# Reshaping a nanobody against divalent cation tolerance protein

Target, divalent cation tolerance protein (possibly one domain of it): MSGGGCGMTRAIVVQTATALLEEAERIAQALLEEGLAACVQITPIRSRYVWKGRIERQDEHLLLIKTREDLFESVHGRILALHGYEQPEVIALPVSDGDPGYLAWIAEVTRRRD

Starting nanobody: EVQLLESGGGEVQPGGSLRLSCAASGFTYDKYKESWYRQAPGKQREWVSTITSDGRTYYAESVKGRFTISRDNAKNTLYLQMSSLRAEDTAVYYCAKKPVLDRPGQNGEPILYWGQGTLVTVKP

Co-folded model of the target and the binder:
């Protein structure tokens, strides 16, 4: 393509965490089926956090969701529909660089409509 | 206990509008997330929209800009205003409620409460 193009959508990684693996898998399945994510990686984590003045511990499941920046609002809303918490962790990390073929694949897979 | 009744479905021309309502009663929790889903013939049920207990709204990409979710807390009624309707919007529409869990790490995801559905048909 010529060097004058624009409109490239930046990839992001959206993070959220759930207490149960089954919940993580339901969120991942929904996002993938609906074309809202190209890939969801799920990993067990140990969390420490402050809750009502105490430091709590929880085994959780972290989701790393590969998608386009312009889909964040839809991804966020879909997570909220399935997540048990009113205000779960849902944050986006911009992909500053990456393999061009991999980044192109993220954009291609998340353009599907059904 | 919790009962959800959808109404407002019917036949409409392409480009038309409809407003769906979901009347609710029998609540046993303080806070709920409320959603609309739809199921077209031969397809799986798909998420359409959610409103959080504090009023934030979210939409599936396929309906963004055309559908608006809202609620009237005094009437315990959830609404879906649909405009610019297309043939692919033909489906049975369901409302759903999910109780809100109020602490991190809380187990036991509550069951989604579902209505019986209302049919929306957009003529070809």
């Amino acid at each position: 393509m010529s060097g004058g193009g624009c409109g490239m959508t930046r990839a992001i990684v959206v993070q959220t965490a759930t207490a149960l693996l089954e919940e993580a898998e339901r969120i991942a399945q929904a996002l993938l089926e609906e074309g809202l994510a190209a890939c969801v990686q799920i990993t067990p984590i140990r969390s420490r956090y402050v809750w009502k003045g105490r430091i709590e511990r929880q085994d959780e499941h972290l989701l790393l969701i590969k998608t386009r920046e312009d889909l964040f609002e839809s991804v966020h809303g879909r997570i909220l529909a399935l997540h048990g918490y009113e205000q779960p962790e849902v944050i986006a990390l911009p992909v500053s660089d990456g393999d061009p073929g991999y980044l192109a694949w993220i954009a291609e897979v998340t353009r599907r409509r059904d | 206990e919790v009962q959800l009744l959808e109404s407002g479905g019917g036949e409409v021309q392409p480009g038309g509008s409809l407003r769906l309502s979901c009347a609710a009663s029998g609540f046993t929790y303080d806070k709920y997330k409320e959603s609309w889903y739809r199921q077209a013939p031969g397809k799986q049920r798909e998420w359409v929209s959610t409103i959080t207990s504090d009023g934030r709204t979210y939409y599936a990409e396929s309906v963004k800009g055309r559908f608006t979710i809202s609620r009237d807390n005094a009437k315990n009624t959830l609404y879906l205003q649909m405009s610019s309707l297309r043939a692919e919007d033909t489906a049975v529409y369901y409302c759903a409620k999910k109780p809100v869990l109020d602490r991190p790490g809380q187990n036991g995801e509550p069951i989604l409460y579902w209505g019986q559905g209302t049919l929306v048909t957009v003529k070809p």

Residues are numbered sequentially along each chain, not by an antibody scheme. Every structure and binding effect described here was computed; nothing was measured.

The site centred on a target helix bearing Ser74 to Leu82 and the following loop, His83 to Gln87. Nearby lay target strand residues Tyr49 and Trp51 and a charged helical patch around Glu23 and Arg26. The starting nanobody met the central helix largely through its framework and CDR2. All three CDRs, its variable loops, touched the target loop, and CDR3 reached on to the strand and the charged patch.

Each step made substitutions in the template, meaning the best nanobody so far.

## Step 1: p.Arg56Tyr/p.Gly105Phe

Carrying p.Arg56Tyr/p.Gly105Phe, the nanobody was predicted to bind more weakly than the template. Arg56 in CDR2 had hydrogen-bonded to the backbone of target Glu86, and the Gly105 backbone in CDR3 to target Tyr85. Either new ring may have been hard to accommodate, but no reliable bound arrangement emerged to show which. The template stayed.

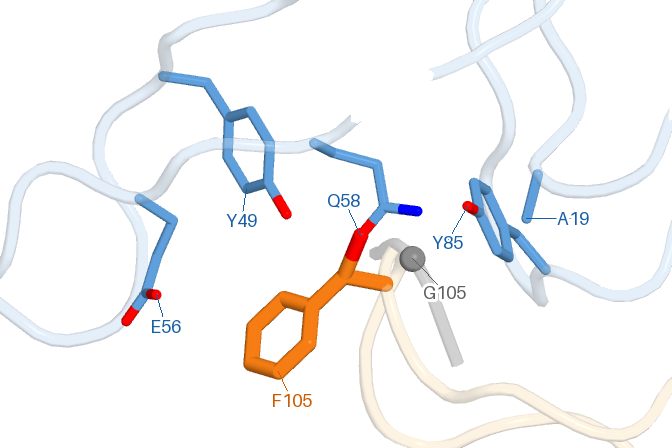
Close-up of p.Gly105Phe near target Tyr49, Gln58 and Tyr85, with the old residue gray, the new side chain orange and target residues blue. The close-ups each come from a single predicted structure, whose polar contacts are dashed; the text counts only contacts that most of the models share.

## Step 2: p.Ser53Leu/p.Gly105Arg

Relative to the template, p.Ser53Leu/p.Gly105Arg was modelled as neutral for binding. In CDR2, Leu53 rested against target Glu86 where serine had hydrogen-bonded, while Arg105 gave up the bond to target Tyr85 and only grazed Gln58. Binder Asp54 and Arg56 also lost their bonds to Glu86, but new CDR3 salt bridges to target Lys52 and Glu60 may have compensated. Neither substitution was kept.

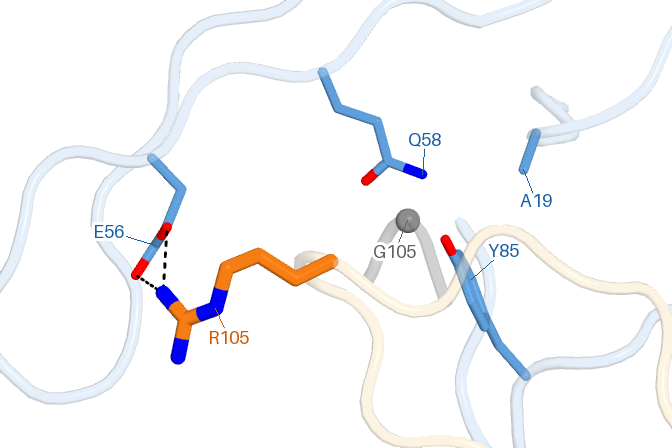
Close-up of p.Gly105Arg with target Glu56, Gln58 and Tyr85.

## Step 3: p.Lys33Trp/p.Tyr58Leu

The pair p.Lys33Trp/p.Tyr58Leu was predicted to strongly disfavor complex formation and was dropped. Lys33 in CDR1 had hydrogen-bonded to the target backbone at Leu80, His83 and Tyr85, while Tyr58 in CDR2 lay across target His76, Gly77 and Leu80. The variant could not be placed reliably; a bulky indole beside the loop and a lost ring on the helix were both plausible causes.

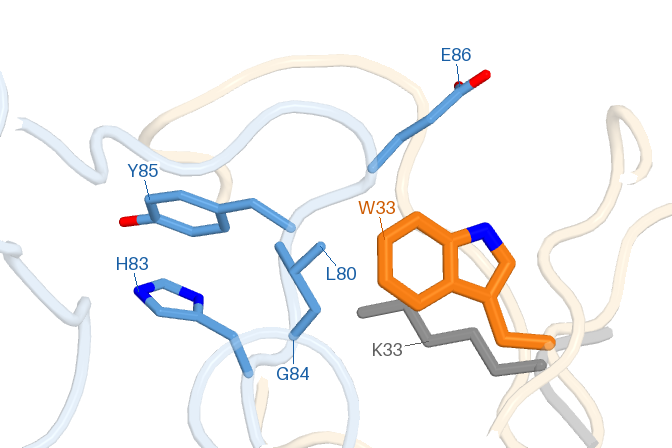
Close-up of p.Lys33Trp with target Leu80, His83 and Tyr85.

## Step 4: p.Ser53Gly/p.Leu101Asp

For p.Ser53Gly/p.Leu101Asp, predicted binding went down, and the template stood. Ser53 had hydrogen-bonded to target Glu86, and Leu101 in CDR3 had nestled against target Gly84 and Tyr85, pairing backbones with Gly84. The new contacts were uncertain, but glycine removed a hydroxyl and aspartate brought negative charge toward an already acidic loop.

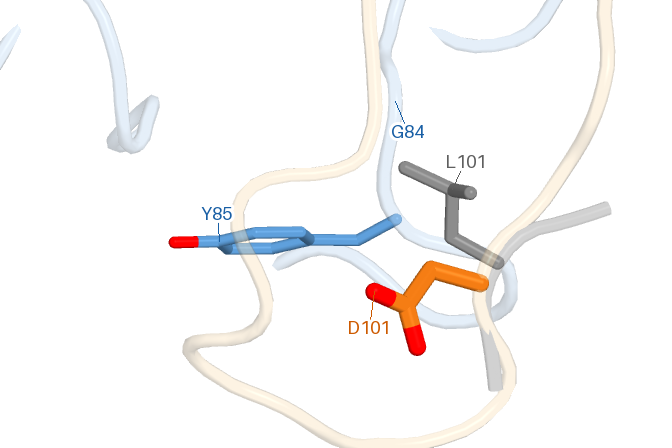
Close-up of p.Leu101Asp with target Gly84 and Tyr85.

## Step 5: p.Lys33Trp/p.Tyr58Thr

With p.Lys33Trp/p.Tyr58Thr made, recognition was expected to deteriorate sharply. No dependable complex emerged, and the pair was discarded. Tryptophan again replaced the amine that had bonded to the target backbone, and threonine, like leucine, offered the helix no flat ring. The two positions' effects remained inseparable.

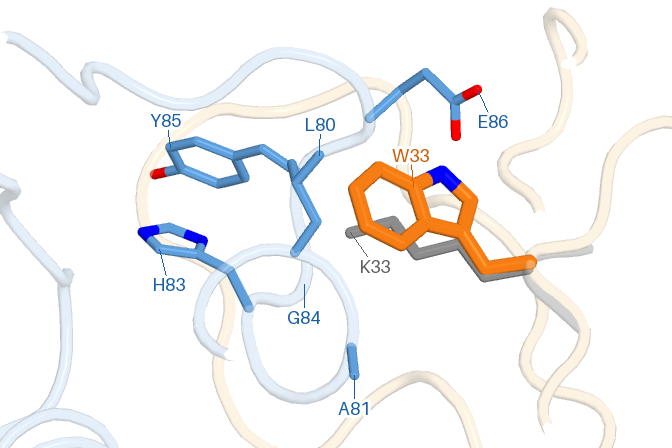
Close-up of p.Lys33Trp, superimposed on the earlier design's pose, with target Leu80, His83 and Glu86.

## Step 6: p.Arg103Ile/p.Gln106Met

Per the model, p.Arg103Ile/p.Gln106Met probably impaired recognition, so it was set aside. In CDR3, Arg103 had leaned on target Trp51 and formed a salt bridge with Glu56, whereas Gln106 only brushed target Ala19 and Tyr85. Position 103 had more to lose, but without a trustworthy structure the cause stayed open.

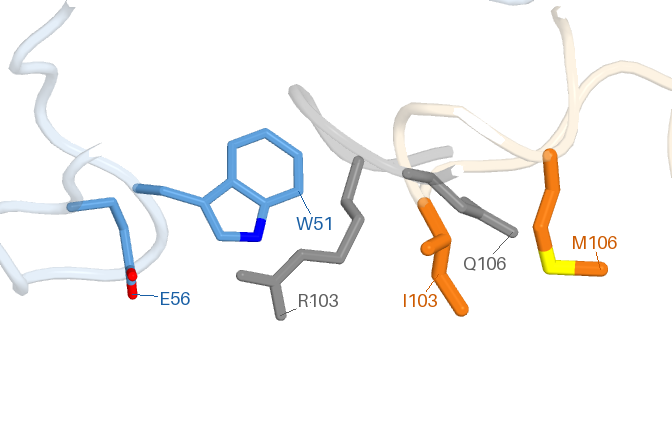
Close-up of p.Arg103Ile/p.Gln106Met, superimposed on the earlier design's pose, with target Trp51 and Glu56.

## Step 7: p.Glu109Arg

Carrying p.Glu109Arg, the nanobody was computed to be a weaker binder than the template, which was retained. Glu109 in CDR3 had sat near target Glu23 while forming a salt bridge with target Arg26. The variant's placement was uncertain, but reversing the charge may have cost more at Arg26 than it gained at Glu23.

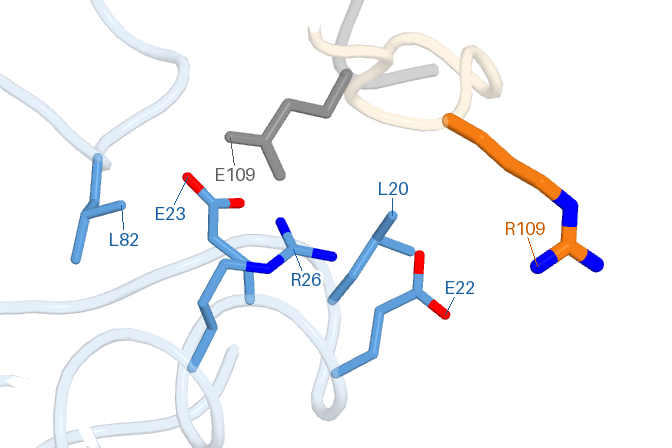
Close-up of p.Glu109Arg with target Glu22, Glu23 and Arg26.

## Step 8: p.Arg56Lys/p.Glu109Pro

The pair p.Arg56Lys/p.Glu109Pro was predicted to be detrimental to binding and was not adopted. Lysine may not have reproduced arginine's bond to the target Glu86 backbone, and proline could not form a salt bridge with target Arg26. No credible geometry was available to distinguish these explanations.

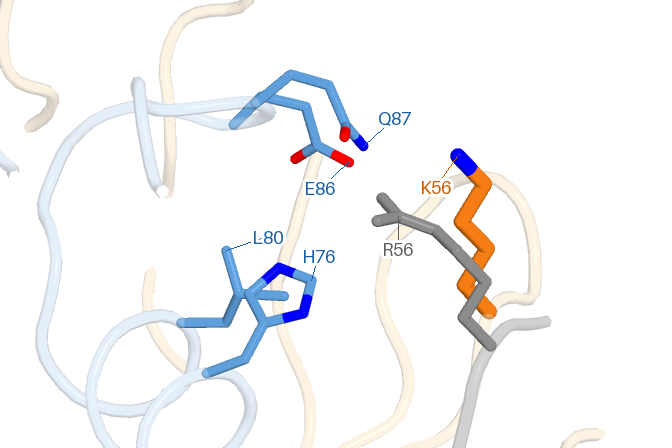
Close-up of p.Arg56Lys with target Leu80, Glu86 and Gln87.

## Step 9: p.Lys33His/p.Arg103Pro

The pair p.Lys33His/p.Arg103Pro was predicted to strongly favor complex formation and entered the template. His33 exchanged lysine's bonds for one to the target Glu86 backbone and fitted against Leu80 and Glu86. Pro103 gave up the salt bridge but settled among target Tyr49, Trp51 and Tyr85, its backbone bonding to Trp51.

Binder Lys31 also gained a salt bridge with target Glu86. Binder Ser53 and Asp54 lost backbone bonds there, though Asp54 also shed a charge repulsion. A compact polar ring plausibly suited the loop, and a rigid proline the aromatic cluster, but neither was tested alone.

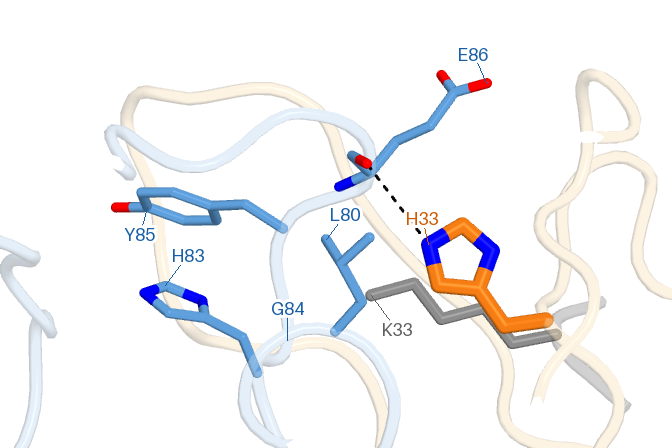
Close-up of p.Lys33His with target Leu80, Tyr85 and Glu86.

## Step 10: p.Leu101Val/p.Glu109Pro

For p.Leu101Val/p.Glu109Pro, predicted binding was flat, and the template was unchanged. Val101 kept the backbone pairing with target Gly84 and Glu86 and added contact with Tyr85. Glu109 had no stable partner in this template, nor did proline find one, which may explain the tolerance.

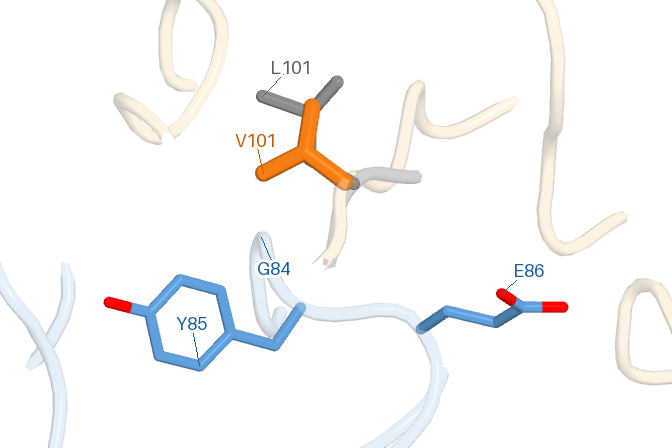
Close-up of p.Leu101Val with target Gly84, Tyr85 and Glu86.

## Step 11: p.Asp102Leu/p.Gly108Ser

With p.Asp102Leu/p.Gly108Ser in CDR3, recognition was expected to deteriorate greatly, and both were dropped. Asp102 had lain against target Trp51 and formed a salt bridge with Lys52; leucine only skimmed Trp51 and Glu86. Ser108 grazed target Leu20, where glycine had made no lasting contact. Binder His33, Val100 and Pro103 each lost some packing, suggesting a wider disturbance.

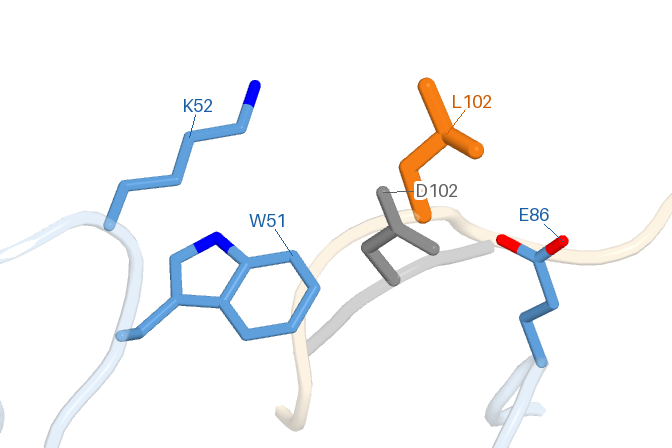
Close-up of p.Asp102Leu with target Trp51, Lys52 and Glu86.

## Step 12: p.Ser53Tyr/p.Val100Trp

Per the model, p.Ser53Tyr/p.Val100Trp probably impaired recognition severely, so the template held. Ser53 had hydrogen-bonded to target Glu86, and Val100 in CDR3 had fitted against target Tyr85 and Glu86. Large rings may have crowded this loop, although no reliable structure confirmed it.

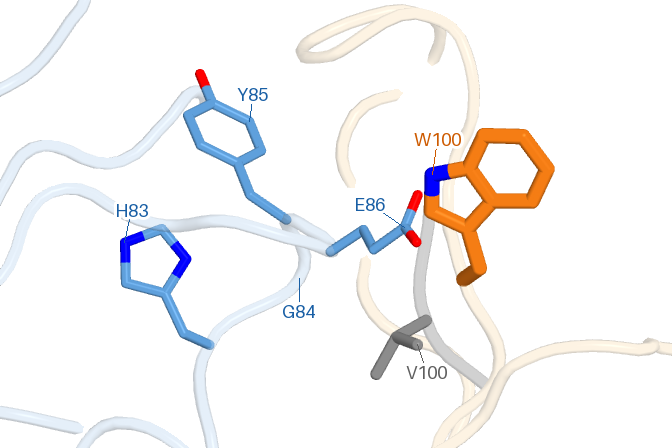
Close-up of p.Val100Trp with target Gly84, Tyr85 and Glu86.

## Step 13: p.Leu112Ile

Carrying p.Leu112Ile, the nanobody was predicted to bind more strongly and became the template. Leu112, late in CDR3, had made no consistent contact, and isoleucine only brushed target Ala81 and Leu82. However, framework Trp47 gained contact with target Ser74, and binder Lys98 bonded to the target Leu80 backbone. The β-branched side chain may thus have helped indirectly, by adjusting how the nanobody sat.

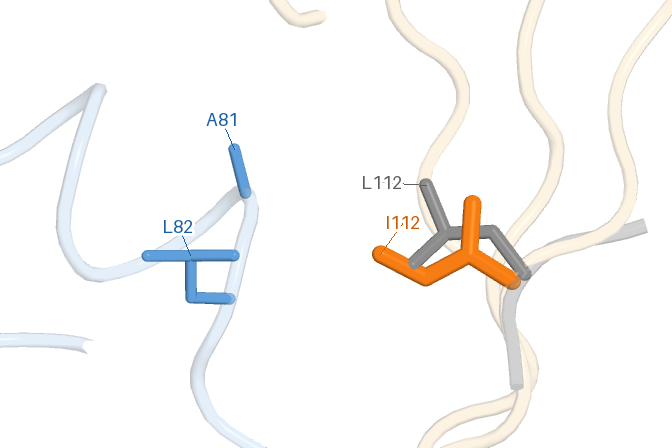
Close-up of p.Leu112Ile with target Ala81 and Leu82.

## Step 14: p.Val100Asn/p.Leu101Arg

Relative to the template, p.Val100Asn/p.Leu101Arg was modelled as detrimental to binding and was discarded. Asn100 gained a hydrogen bond to target Glu86 but lost valine's contact with Gly84 and Tyr85. Arg101 preserved the backbone pairing and touched target Gly84. Binder Lys31 lost its salt bridge and Lys98 its bond to target Leu80, so the losses apparently outweighed the gains.

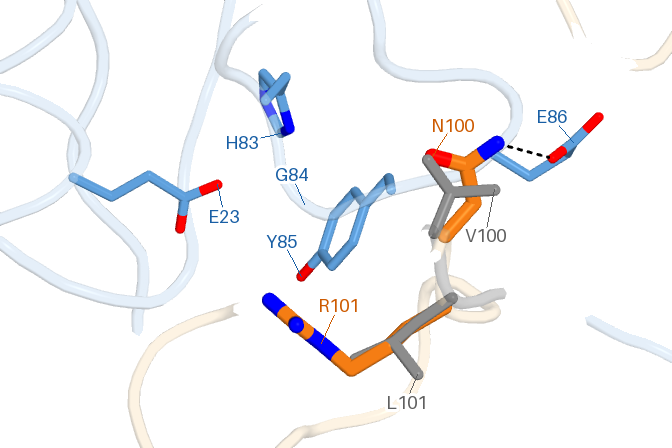
Close-up of p.Val100Asn/p.Leu101Arg with target Glu23, Gly84, Tyr85 and Glu86.

## Step 15: p.Leu101Val/p.Gly105Glu

The pair p.Leu101Val/p.Gly105Glu was predicted to favor complex formation and was carried forward. Val101 kept leucine's backbone bonds, and neither glycine nor glutamate at 105 steadily engaged the target. Binder Gln106 gained contact with target Tyr85, while Trp47 lost target Ser74. These small shifts did not clearly explain the gain.

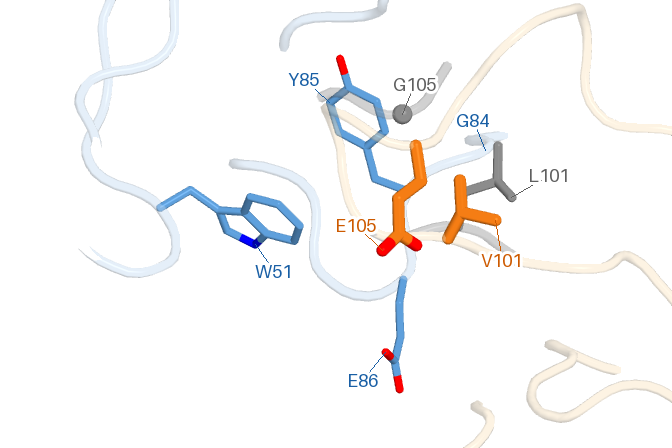
Close-up of p.Leu101Val/p.Gly105Glu with target Trp51, Gly84, Tyr85 and Glu86.

## Step 16: p.Ser53Lys/p.Pro104Phe

For p.Ser53Lys/p.Pro104Phe, computed binding stayed level, and neither was kept. Lys53 lost serine's bond to target Glu86. In CDR3, Phe104 retained proline's contacts with target Tyr49 and Trp51 and reached Glu56, while binder Gln106 picked up target Ala19. The changes may have cancelled.

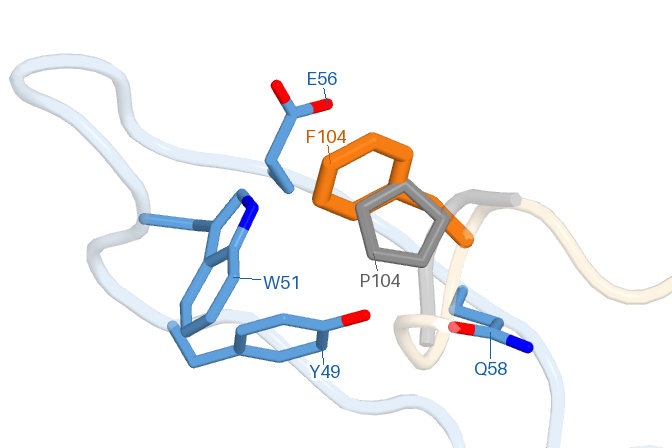
Close-up of p.Pro104Phe with target Tyr49, Trp51 and Glu56.

## Step 17: p.Tyr58Ala/p.Tyr59Phe

With p.Tyr58Ala/p.Tyr59Phe in CDR2, recognition was expected to fall steeply, so the template remained. Ala58 still touched target Gly77 but no longer His76 or Leu80, whereas Phe59 preserved the backbone bond to target Ser74. Lost coverage of the helix at 58 seemed the likelier cause, though it was not isolated.

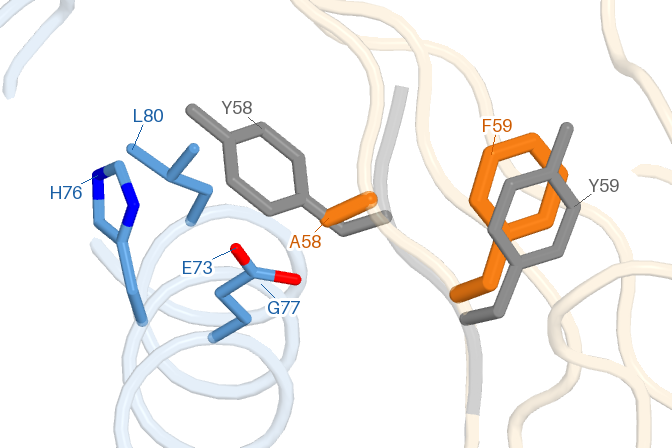
Close-up of p.Tyr58Ala/p.Tyr59Phe with target His76, Gly77 and Leu80.

## Step 18: p.Lys98Trp

Per the model, p.Lys98Trp probably impaired recognition greatly, and it was rejected. Lys98 in CDR3 had bonded to the target backbone at Leu80 and His83 and lain along Ala81 and Leu82. Tryptophan kept only the His83 and Ala81 contacts, and binder His33, Tyr59 and Val101 lost hydrogen bonds too. A slender, positive side chain likely suited the exposed carbonyls at the helix end better than a rigid indole.

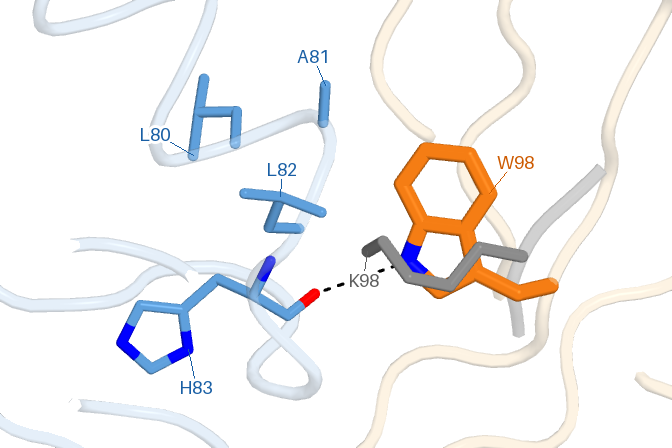
Close-up of p.Lys98Trp with target Leu80, Ala81, Leu82 and His83.

## The resulting design

The best design, from step 15, carried p.Lys33His/p.Leu101Val/p.Arg103Pro/p.Gly105Glu/p.Leu112Ile. It was predicted to bind far better than the starting nanobody, with a confidently modelled interface.

Final sequence: EVQLLESGGGEVQPGGSLRLSCAASGFTYDKYHESWYRQAPGKQREWVSTITSDGRTYYAESVKGRFTISRDNAKNTLYLQMSSLRAEDTAVYYCAKKPVVDPPEQNGEPIIYWGQGTLVTVKP

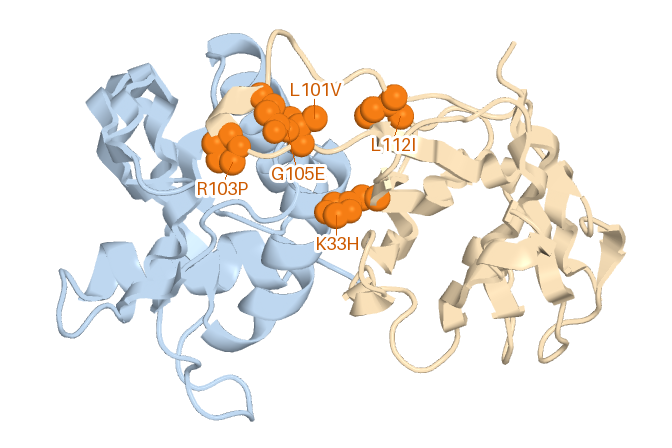
The whole final complex, with the target pale blue, the binder pale orange and side chains that differ from the start as orange spheres.

## What this target wants from a binder

At the target's helix end and loop, the predictions favored backbone hydrogen bonds and a close fit: binder His33, a slender cationic Lys98, a small hydrophobic Val100 and backbone pairing through Val101, with Lys31 countering target Glu86. They favored binder Tyr58's broad ring on the helix, and binder Asp102 and Pro103 at the aromatic cluster. His33 and Pro103 were supported only as a pair, as were Val101 and Glu105, while Ile112 helped alone from the edge of the interface.

The predictions argued against tryptophan at binder position 98 and, in the starting design, arginine at 109. From paired substitutions, they also cautioned against tryptophan at 33 or 100, asparagine at 100, charged residues at 101, leucine at 102 and a smaller side chain at 58.